# Reshaping a minibinder against phosphoribosylglycinamide formyltransferase

A histidine sits on a loop just beyond one of the target's strands, offering a binder both a flat ring to lean against and nitrogens for hydrogen bonding. The target is a protein annotated as phosphoribosylglycinamide formyltransferase from the Terrabacteria group, or possibly one domain of it, and its partner is a 94-residue minibinder. Every structure and binding outcome described here is computed, and none has been measured.

Target sequence: MTPEETAVLDRLRAVCLALPEVEERESHGEPTWFIRGKRTLAMFSSHHHGKRLGFWCPAPEGVQELRMEQDPDVFYRPPYVGVHGWLGVNLDAGPDWEDVEEIVRDAYLKVAPKTLAARLA

Starting binder sequence: MEKEIIEMAEEILEELKGLIEKAGYSLRVKPDHIDVFGRKGEAVARISVHGNLLSVLYDNENIDKDYDKTSRDEFYKLIKKALEAVIEEDAANQ

In silico complex, binder last:
């Protein structure tokens, strides 16, 4: 992994692990973050197999389409899960980490048990 | 170990071949993963093997199972459930 990829991963890790009861483990060969070890919060995407550096995460209804329309160089529909509204986020070109934090928080609120989600309020 | 795990997944998919073929789905097998393609050639599920871990991505689910702690019957049920889920979703959209 390049120094650039490592720096992006470290920052994304910090964003995810700041949320309640988020755990990191490997899934499909990539670092992946889960809420209580069960619900997927985010999946890291490295440059493996021609992929963009960034991550995939769940998104609220309509957000995938909205984000892709607003900034298609950053936001995309990932394979396998994109049909279910997941958002792909390209971090190659100097990410807006404030926006990333908002995106990850929204993913958390969508998929977390209600009791955990209430703790962010 | 990874070769043994992927070969088990291939065997399970062969046992489920009737379901796959009836749906018009296809597979692409690689040394460390198997992609499942739907009727229009779109990627709808992935089975990956890294170390002792088999991972299945399908629908809104991302399921990881440790080969040493999971029976073959449990893997069969997981893979069949994944196929049925993506096939059912496809049928609902027709």
């Amino acid at each position: 992994m390049t120094p650039e990829e490592t720096a992006v991963l470290d920052r994304l890790r910090a964003v995810c692990l700041a949320l309640p009861e988020v755990e990191e483990r490997e899934s499909h060969g990539e670092p992946t973050w889960f809420i209580r070890g069960k619900r997927t919060l985010a999946m890291f995407s490295s440059h493996h197999h021609g992929k963009r550096l960034g991550f995939w995460c769940p998104a609220p209804e309509g957000v995938q389409e909205l984000r892709m329309e607003q900034d298609p160089d950053v936001f995309y529909r990932p394979p396998y899960v994109g049909v279910h509204g997941w958002l792909g986020v390209n971090l190659d070109a100097g990410p807006d980490w404030e926006d990333v934090e908002e995106i990850v928080r929204d993913a958390y609120l969508k998929v977390a048990p209600k009791t955990l989600a209430a703790r962010l309020a | 170990m990874e070769k043994e795990i992927i070969e088990m997944a291939e065997e399970i998919l062969e046992e489920l071949k009737g379901l796959i073929e009836k749906a018009g789905y296809s597979l692409r097998v690689k040394p460390d993963h198997i992609d499942v393609f739907g009727r229009k050639g779109e990627a709808v599920a992935r089975i990956s093997v890294h170390g002792n871990l088999l991972s299945v991505l399908y629908d809104n689910e991302n399921i990881d199972k440790d080969y040493d702690k999971t029976s073959r019957d449990e893997f069969y049920k997981l893979i069949k459930k994944a196929l049925e889920a993506v096939i059912e979703e496809d049928a609902a959209n027709q």

That histidine is target H28, and in the starting model binder residues S48, H50, S55, L57 and N62 surround it. Binder D35, A43, R46 and L57 meet target Y80, binder D64 pairs with target R25 and S27, and binder D59, N60 and E89 reach target H84. Each candidate is compared with the reference, the best design so far, which is initially the starting binder.

## 1. D59E

Benchmarked against the reference, the D59E candidate ranks higher for predicted binding. The aspartate, in a binder loop, hydrogen-bonds to target H84, whereas the longer glutamate rests against it. Binder E89 now hydrogen-bonds to that histidine, and binder N62 gains contact with target F34, so the benefit may come from several small adjustments. D59E is carried forward.

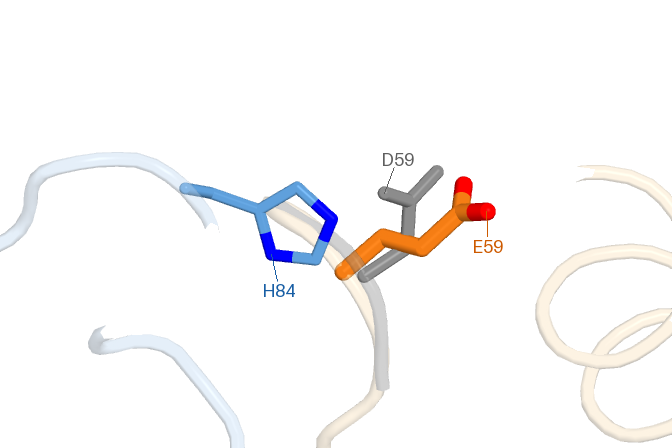
D59E beside target H84, with the old side chain in gray, the new one in orange and the target in blue. Each close-up shows one of several predicted models, with close polar atoms joined by dashes; the discussion ignores those that don't recur across predictions.

## 2. E7K

With E7K, the binder is likely on par with the reference. Position 7 lies in the first helix, where neither side chain keeps contact with the target, which probably explains why reversing the charge matters little. Binder H50 gains a hydrogen bond to the backbone of target G29 without evident benefit. The reference stays.

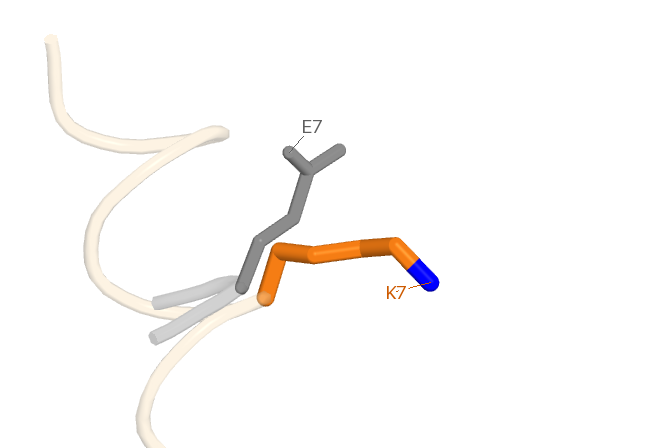
E7K, with no target residue close enough to be drawn.

## 3. L53K

If the binder is given L53K, it is expected to bind the target no differently. The leucine on strand 4 only grazes target E26, while lysine hydrogen-bonds to that residue's backbone. Such a bond may do little more than replace one with water. The substitution is not kept.

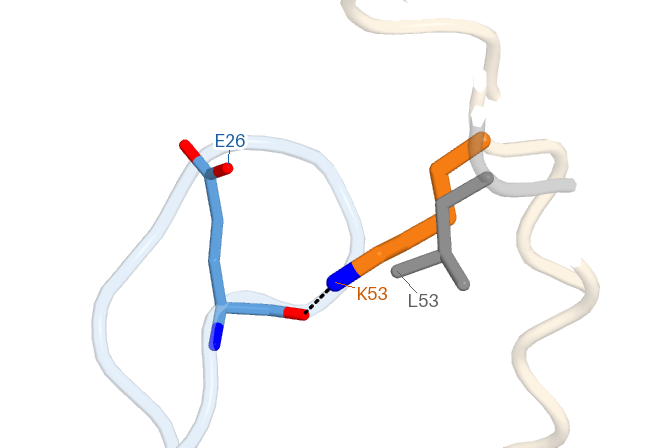
L53K next to target E26.

## 4. D64E

Compared with the reference, D64E produces far looser predicted binding. On binder strand 5, D64 forms a salt bridge with target R25 and nestles against target S27, hydrogen-bonding to it. With glutamate, the binder cannot be placed reliably on the target. Since the charge is unchanged, the extra methylene may push the carboxylate out of position. D64 stays.

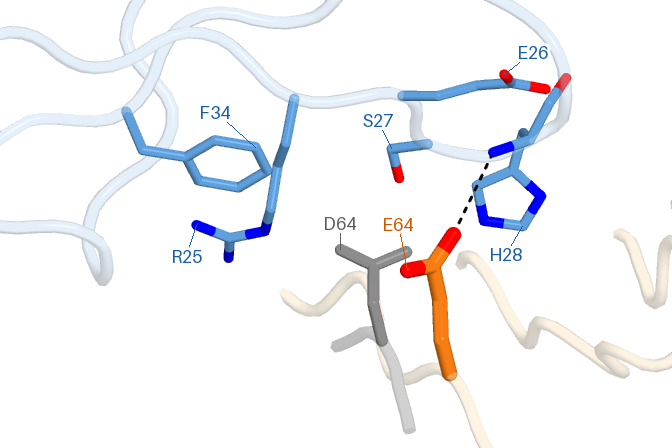
D64E among target R25, E26, S27, H28 and F34.

## 5. E59Y

Introduced into the reference, E59Y produces a large loss in predicted binding. Tyrosine still lies against target H84, but other contacts suffer. Binder E89 loses its hydrogen bond to that histidine, binder S55 loses its bond to the target H28 backbone, and binder D64 no longer fits closely against target S27. The bulky ring may shift the binder as a whole. E59 is retained.

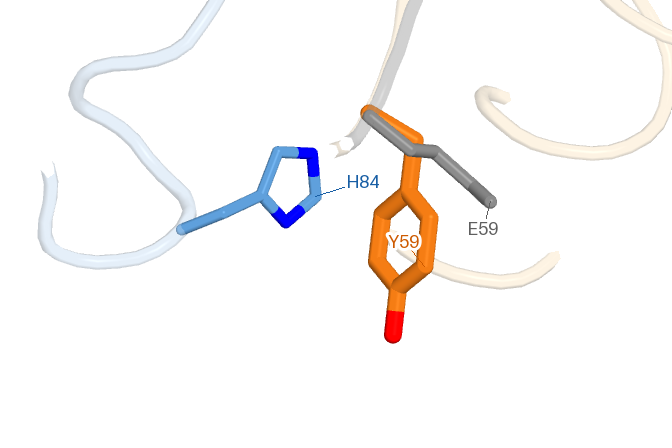
E59Y alongside target H84.

## 6. S55D

Of the reference and the S55D candidate, the better predicted binder is the reference, by far. S55, on binder strand 4, tucks against target H28 and hydrogen-bonds to its backbone. Aspartate yields no dependable model of the complex, plausibly because it brings added bulk and a charge into a close fit. The candidate is dropped.

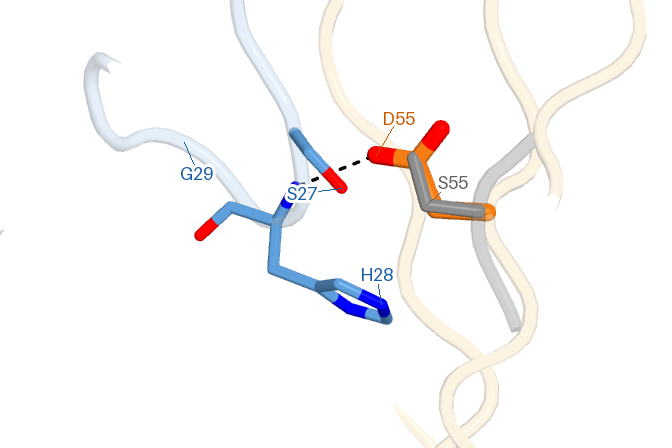
S55D with target S27, H28 and G29.

## 7. S55Q

Set against the reference, the S55Q candidate ranks far lower for predicted binding. Glutamine is neutral and can form hydrogen bonds, yet the serine's contact with target H28 gives way to an uncertain binding arrangement. This suggests that polarity is not enough when the polar group sits on a longer arm. Serine stays.

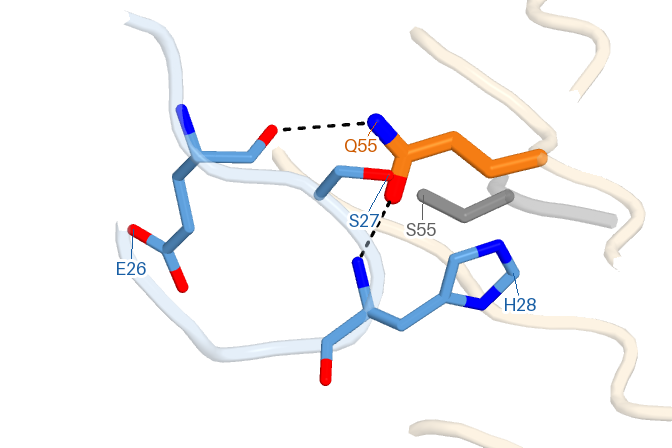
S55Q near target E26, S27 and H28.

## 8. S55Y

S55Y is predicted to make a much poorer binder than the reference. Tyrosine keeps a hydroxyl but carries it at the far end of a ring, probably well beyond the spot where serine meets the target H28 backbone. No trustworthy complex emerges, and the reference is unchanged.

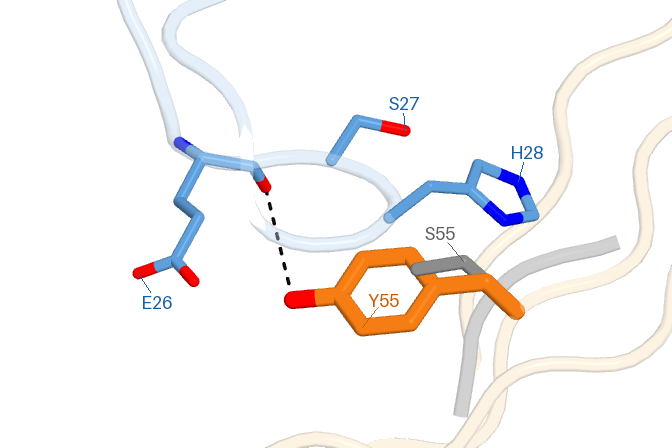
S55Y beside target E26, S27 and H28.

## 9. A45I/V56L

Given A45I/V56L, the binder is expected to bind the target better. Binder position 45, on strand 3, only brushes target Y80 before and after, as does binder position 56, on strand 4, with target H28. Elsewhere, binder N60 gains a hydrogen bond to target H84, and binder N62 loses contact with target F34.

These contacts do not clearly explain the gain. The larger hydrophobic side chains may fill out the binder's own interior and steady its strands, though neither substitution can be credited alone. Both are carried forward.

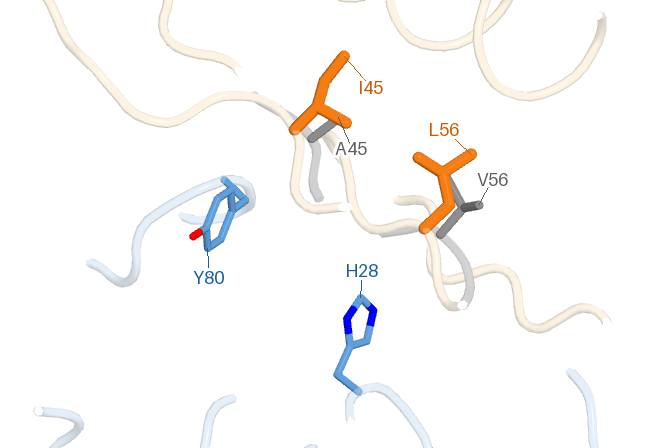
A45I/V56L with target H28 and Y80.

## 10. D64Y

Relative to the reference, D64Y gives much weaker computed binding. Tyrosine lacks the charge that pairs aspartate with target R25, and its ring is probably too large for the place beside target S27. The candidate has no reliable docked position, so this reasoning rests on the old contacts. D64 remains.

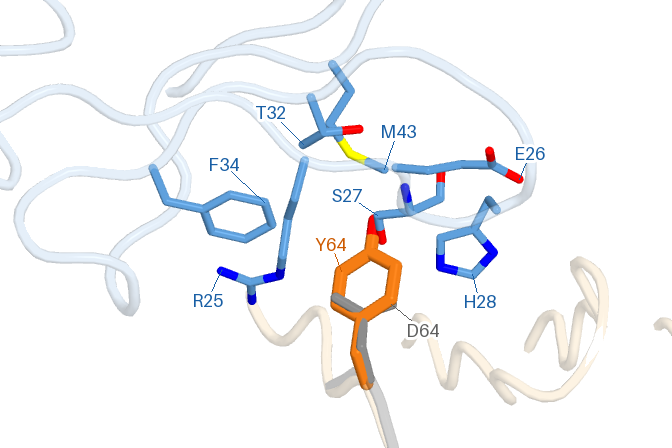
D64Y laid onto the earlier design's pose, among target residues including R25, S27, H28 and F34.

## 11. E89F

Placed in the reference, E89F brings a gain in predicted binding. The glutamate on binder helix 2 touches target H84 and hydrogen-bonds to it. Phenylalanine gives up that bond but lies against both V83 and H84 of the target, while binder N60 loses its contacts with the histidine. Covering the nonpolar valine with an aromatic ring seems to be worth more than the lost polar interactions. E89F joins the reference.

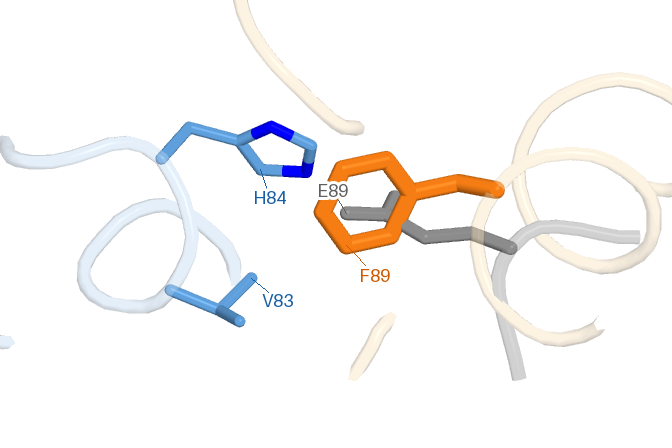
E89F next to target V83 and H84.

## 12. V44L

Between the reference and the V44L candidate, neither is predicted to be the better binder. On binder strand 3, valine and leucine alike make only glancing contact with target Y80, so the added carbon apparently finds nothing useful to cover. V44 stays.

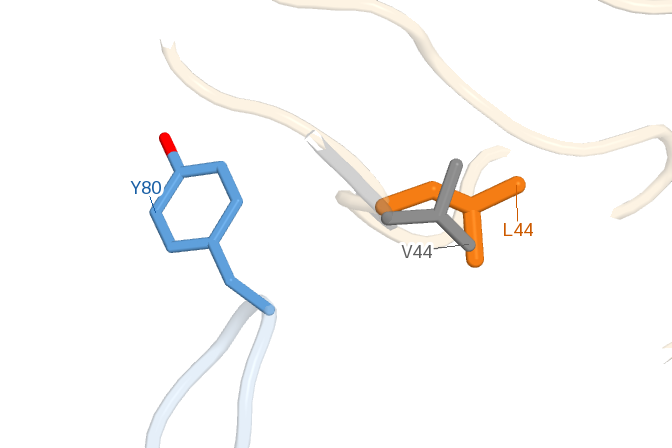
V44L near target Y80.

## 13. S55L

Benchmarked against the reference, the S55L candidate ranks far lower for modelled binding. Leucine removes the hydroxyl and adds branched bulk where serine bonds to the target H28 backbone, and the binder's placement becomes uncertain. Charged, neutral polar, aromatic and aliphatic replacements all fare alike, pointing to size as a likely shared problem. The substitution is discarded.

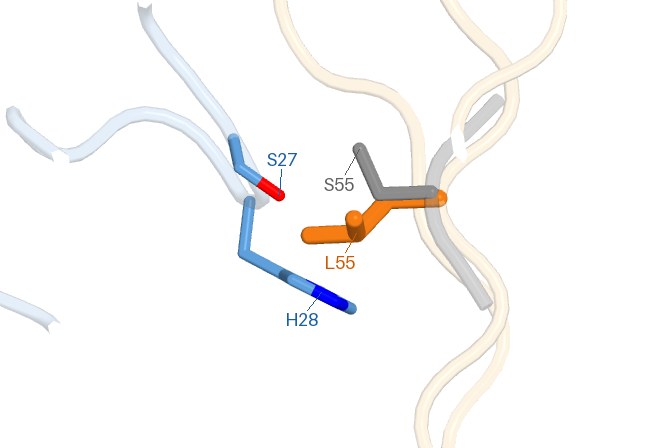
S55L laid onto the earlier design's pose, beside target S27 and H28.

## 14. S48H

With S48H, the design is predicted to be a far poorer binder than the reference. The serine on strand 3 touches target H28 and hydrogen-bonds to it, whereas histidine keeps the contact without the bond. Binder H50 also leaves target H28 and G29 for target E26. The larger ring may crowd this corner while failing to replace the hydroxyl. S48 is retained.

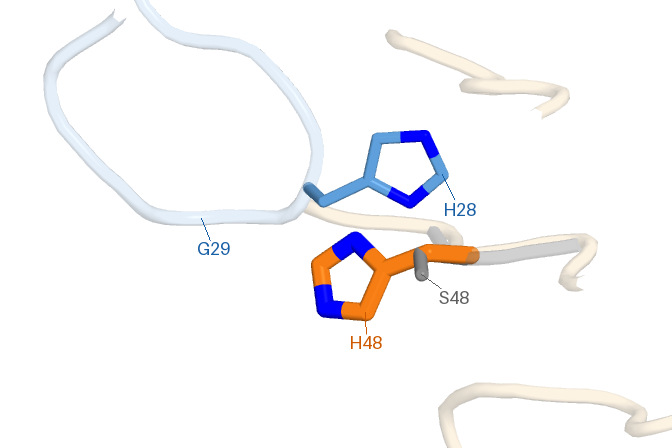
S48H with target H28 and G29.

## 15. R46W/L57F

If the binder receives R46W/L57F, it is expected to bind much worse. On strand 3, tryptophan keeps the arginine's contacts with target H28 and Y80 and adds target W56, but loses the hydrogen bond to Y80. On strand 4, phenylalanine keeps the leucine's contacts with target M43, Y80 and V81 and also reaches target H28, W56 and W86. Binder N62 loses its hydrogen bond to target H28.

Broader contact apparently fails to offset the lost bonds or possible crowding, although the effects of the two substitutions cannot be separated. Neither is kept.

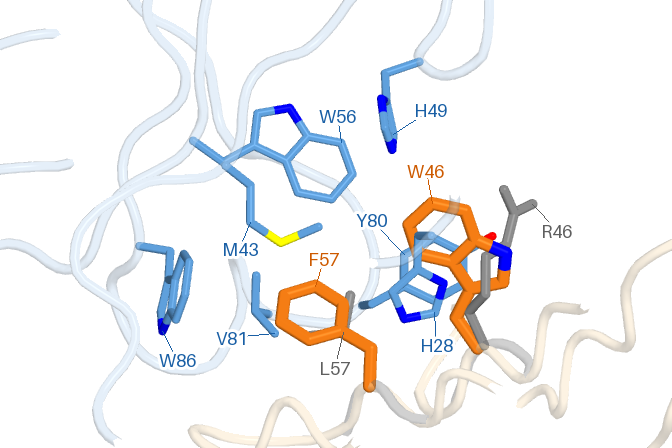
R46W/L57F among target residues including H28, M43, W56, Y80, V81 and W86.

## 16. S48T

Compared with the reference, S48T produces roughly equivalent predicted binding. Threonine preserves the serine's contact and hydrogen bond with target H28. Binder H50 again trades target H28 for E26, so that shift alone is unlikely to explain the S48H result. A small side chain with a hydroxyl seems to be what suits this position. The reference keeps serine.

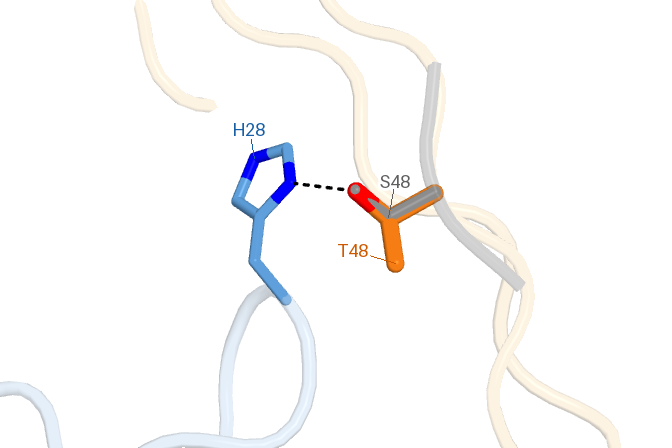
S48T beside target H28.

## 17. V44G/S55T

Introduced together, V44G/S55T produce a large loss in predicted binding, with no dependable bound arrangement. Threonine adds a methyl group where serine fits against target H28. Glycine removes a side chain that only skims target Y80, but it could also loosen binder strand 3. Either or both may be responsible, and neither is carried forward.

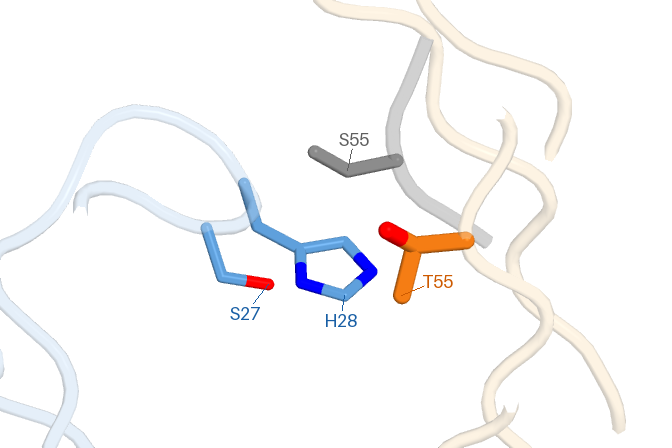
S55T with target S27 and H28.

## 18. L53K

Of the current reference and its L53K candidate, neither comes out ahead in predicted binding. As in candidate 3, lysine replaces a faint contact with target E26 by a hydrogen bond to its backbone. Having A45I/V56L and E89F in place does not change the outcome, and L53 stays.

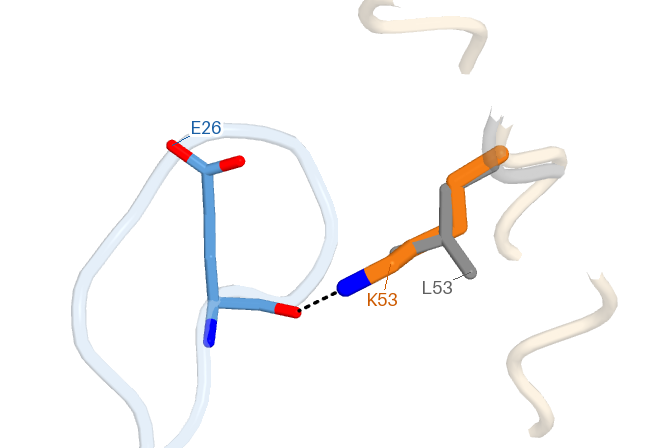
L53K alongside target E26.

## 19. V44I/D64P

Set against the reference, the V44I/D64P candidate ranks far lower for predicted binding and cannot be positioned reliably. Binder V44 has only marginal contact with target Y80, whereas proline removes the carboxylate that engages target R25 and S27 and may distort strand 5. The other results at binder position 64 make proline the likelier cause, but V44I is not tested alone. Both are dropped.

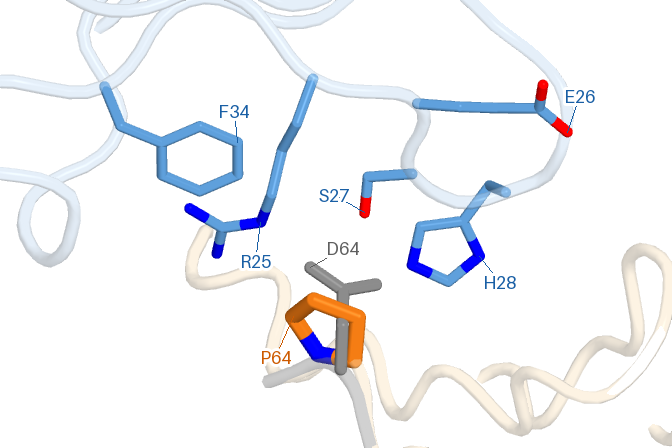
D64P laid onto the earlier design's pose, among target R25, E26, S27, H28 and F34.

## The resulting design and what the target wants

The best design overall is candidate 11, which carries A45I/V56L/D59E/E89F. It ranks far above the start for predicted binding, and its interface is modelled with confidence.

Final binder sequence: MEKEIIEMAEEILEELKGLIEKAGYSLRVKPDHIDVFGRKGEAVIRISVHGNLLSLLYENENIDKDYDKTSRDEFYKLIKKALEAVIEFDAANQ

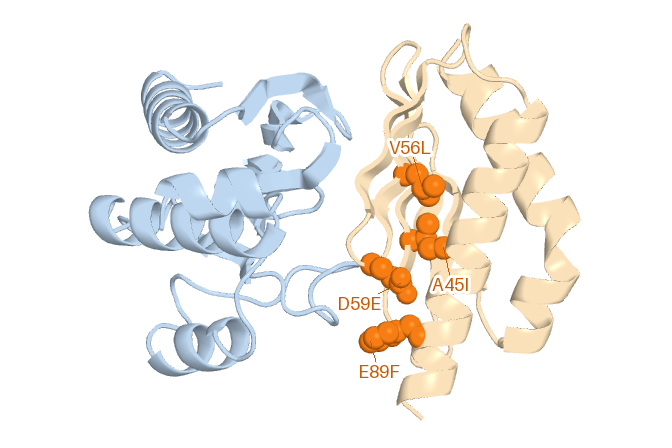
The whole final complex, with the target in pale blue, the binder in pale orange and the side chains that differ from the start as orange spheres.

The predictions favor small, precisely placed polar side chains along the target stretch from R25 to H28. In the binder, that means serine at 55, serine or threonine at 48, and aspartate at 64, where even glutamate fares badly. Binder H50 and N62 also contact this region, though neither is varied.

Around target Y80, the favored design keeps hydrogen bonds from binder D35, R46 and the A43 backbone, with binder L57 lying against target M43, Y80 and V81. Near target V83 and H84, the predictions prefer phenylalanine to glutamate at binder position 89, and glutamate to aspartate or tyrosine at 59. They also favor binder I45 and L56 as a pair, perhaps as support for the fold. The substitutions tested singly at binder positions 7, 44 and 53 make little difference.

The predictions argue against enlarging binder S55, replacing D64, putting histidine at 48 or tyrosine at 59, and combining tryptophan at 46 with phenylalanine at 57. Added hydrophobic bulk appears to help only where it leaves the close polar fit around target H28 intact.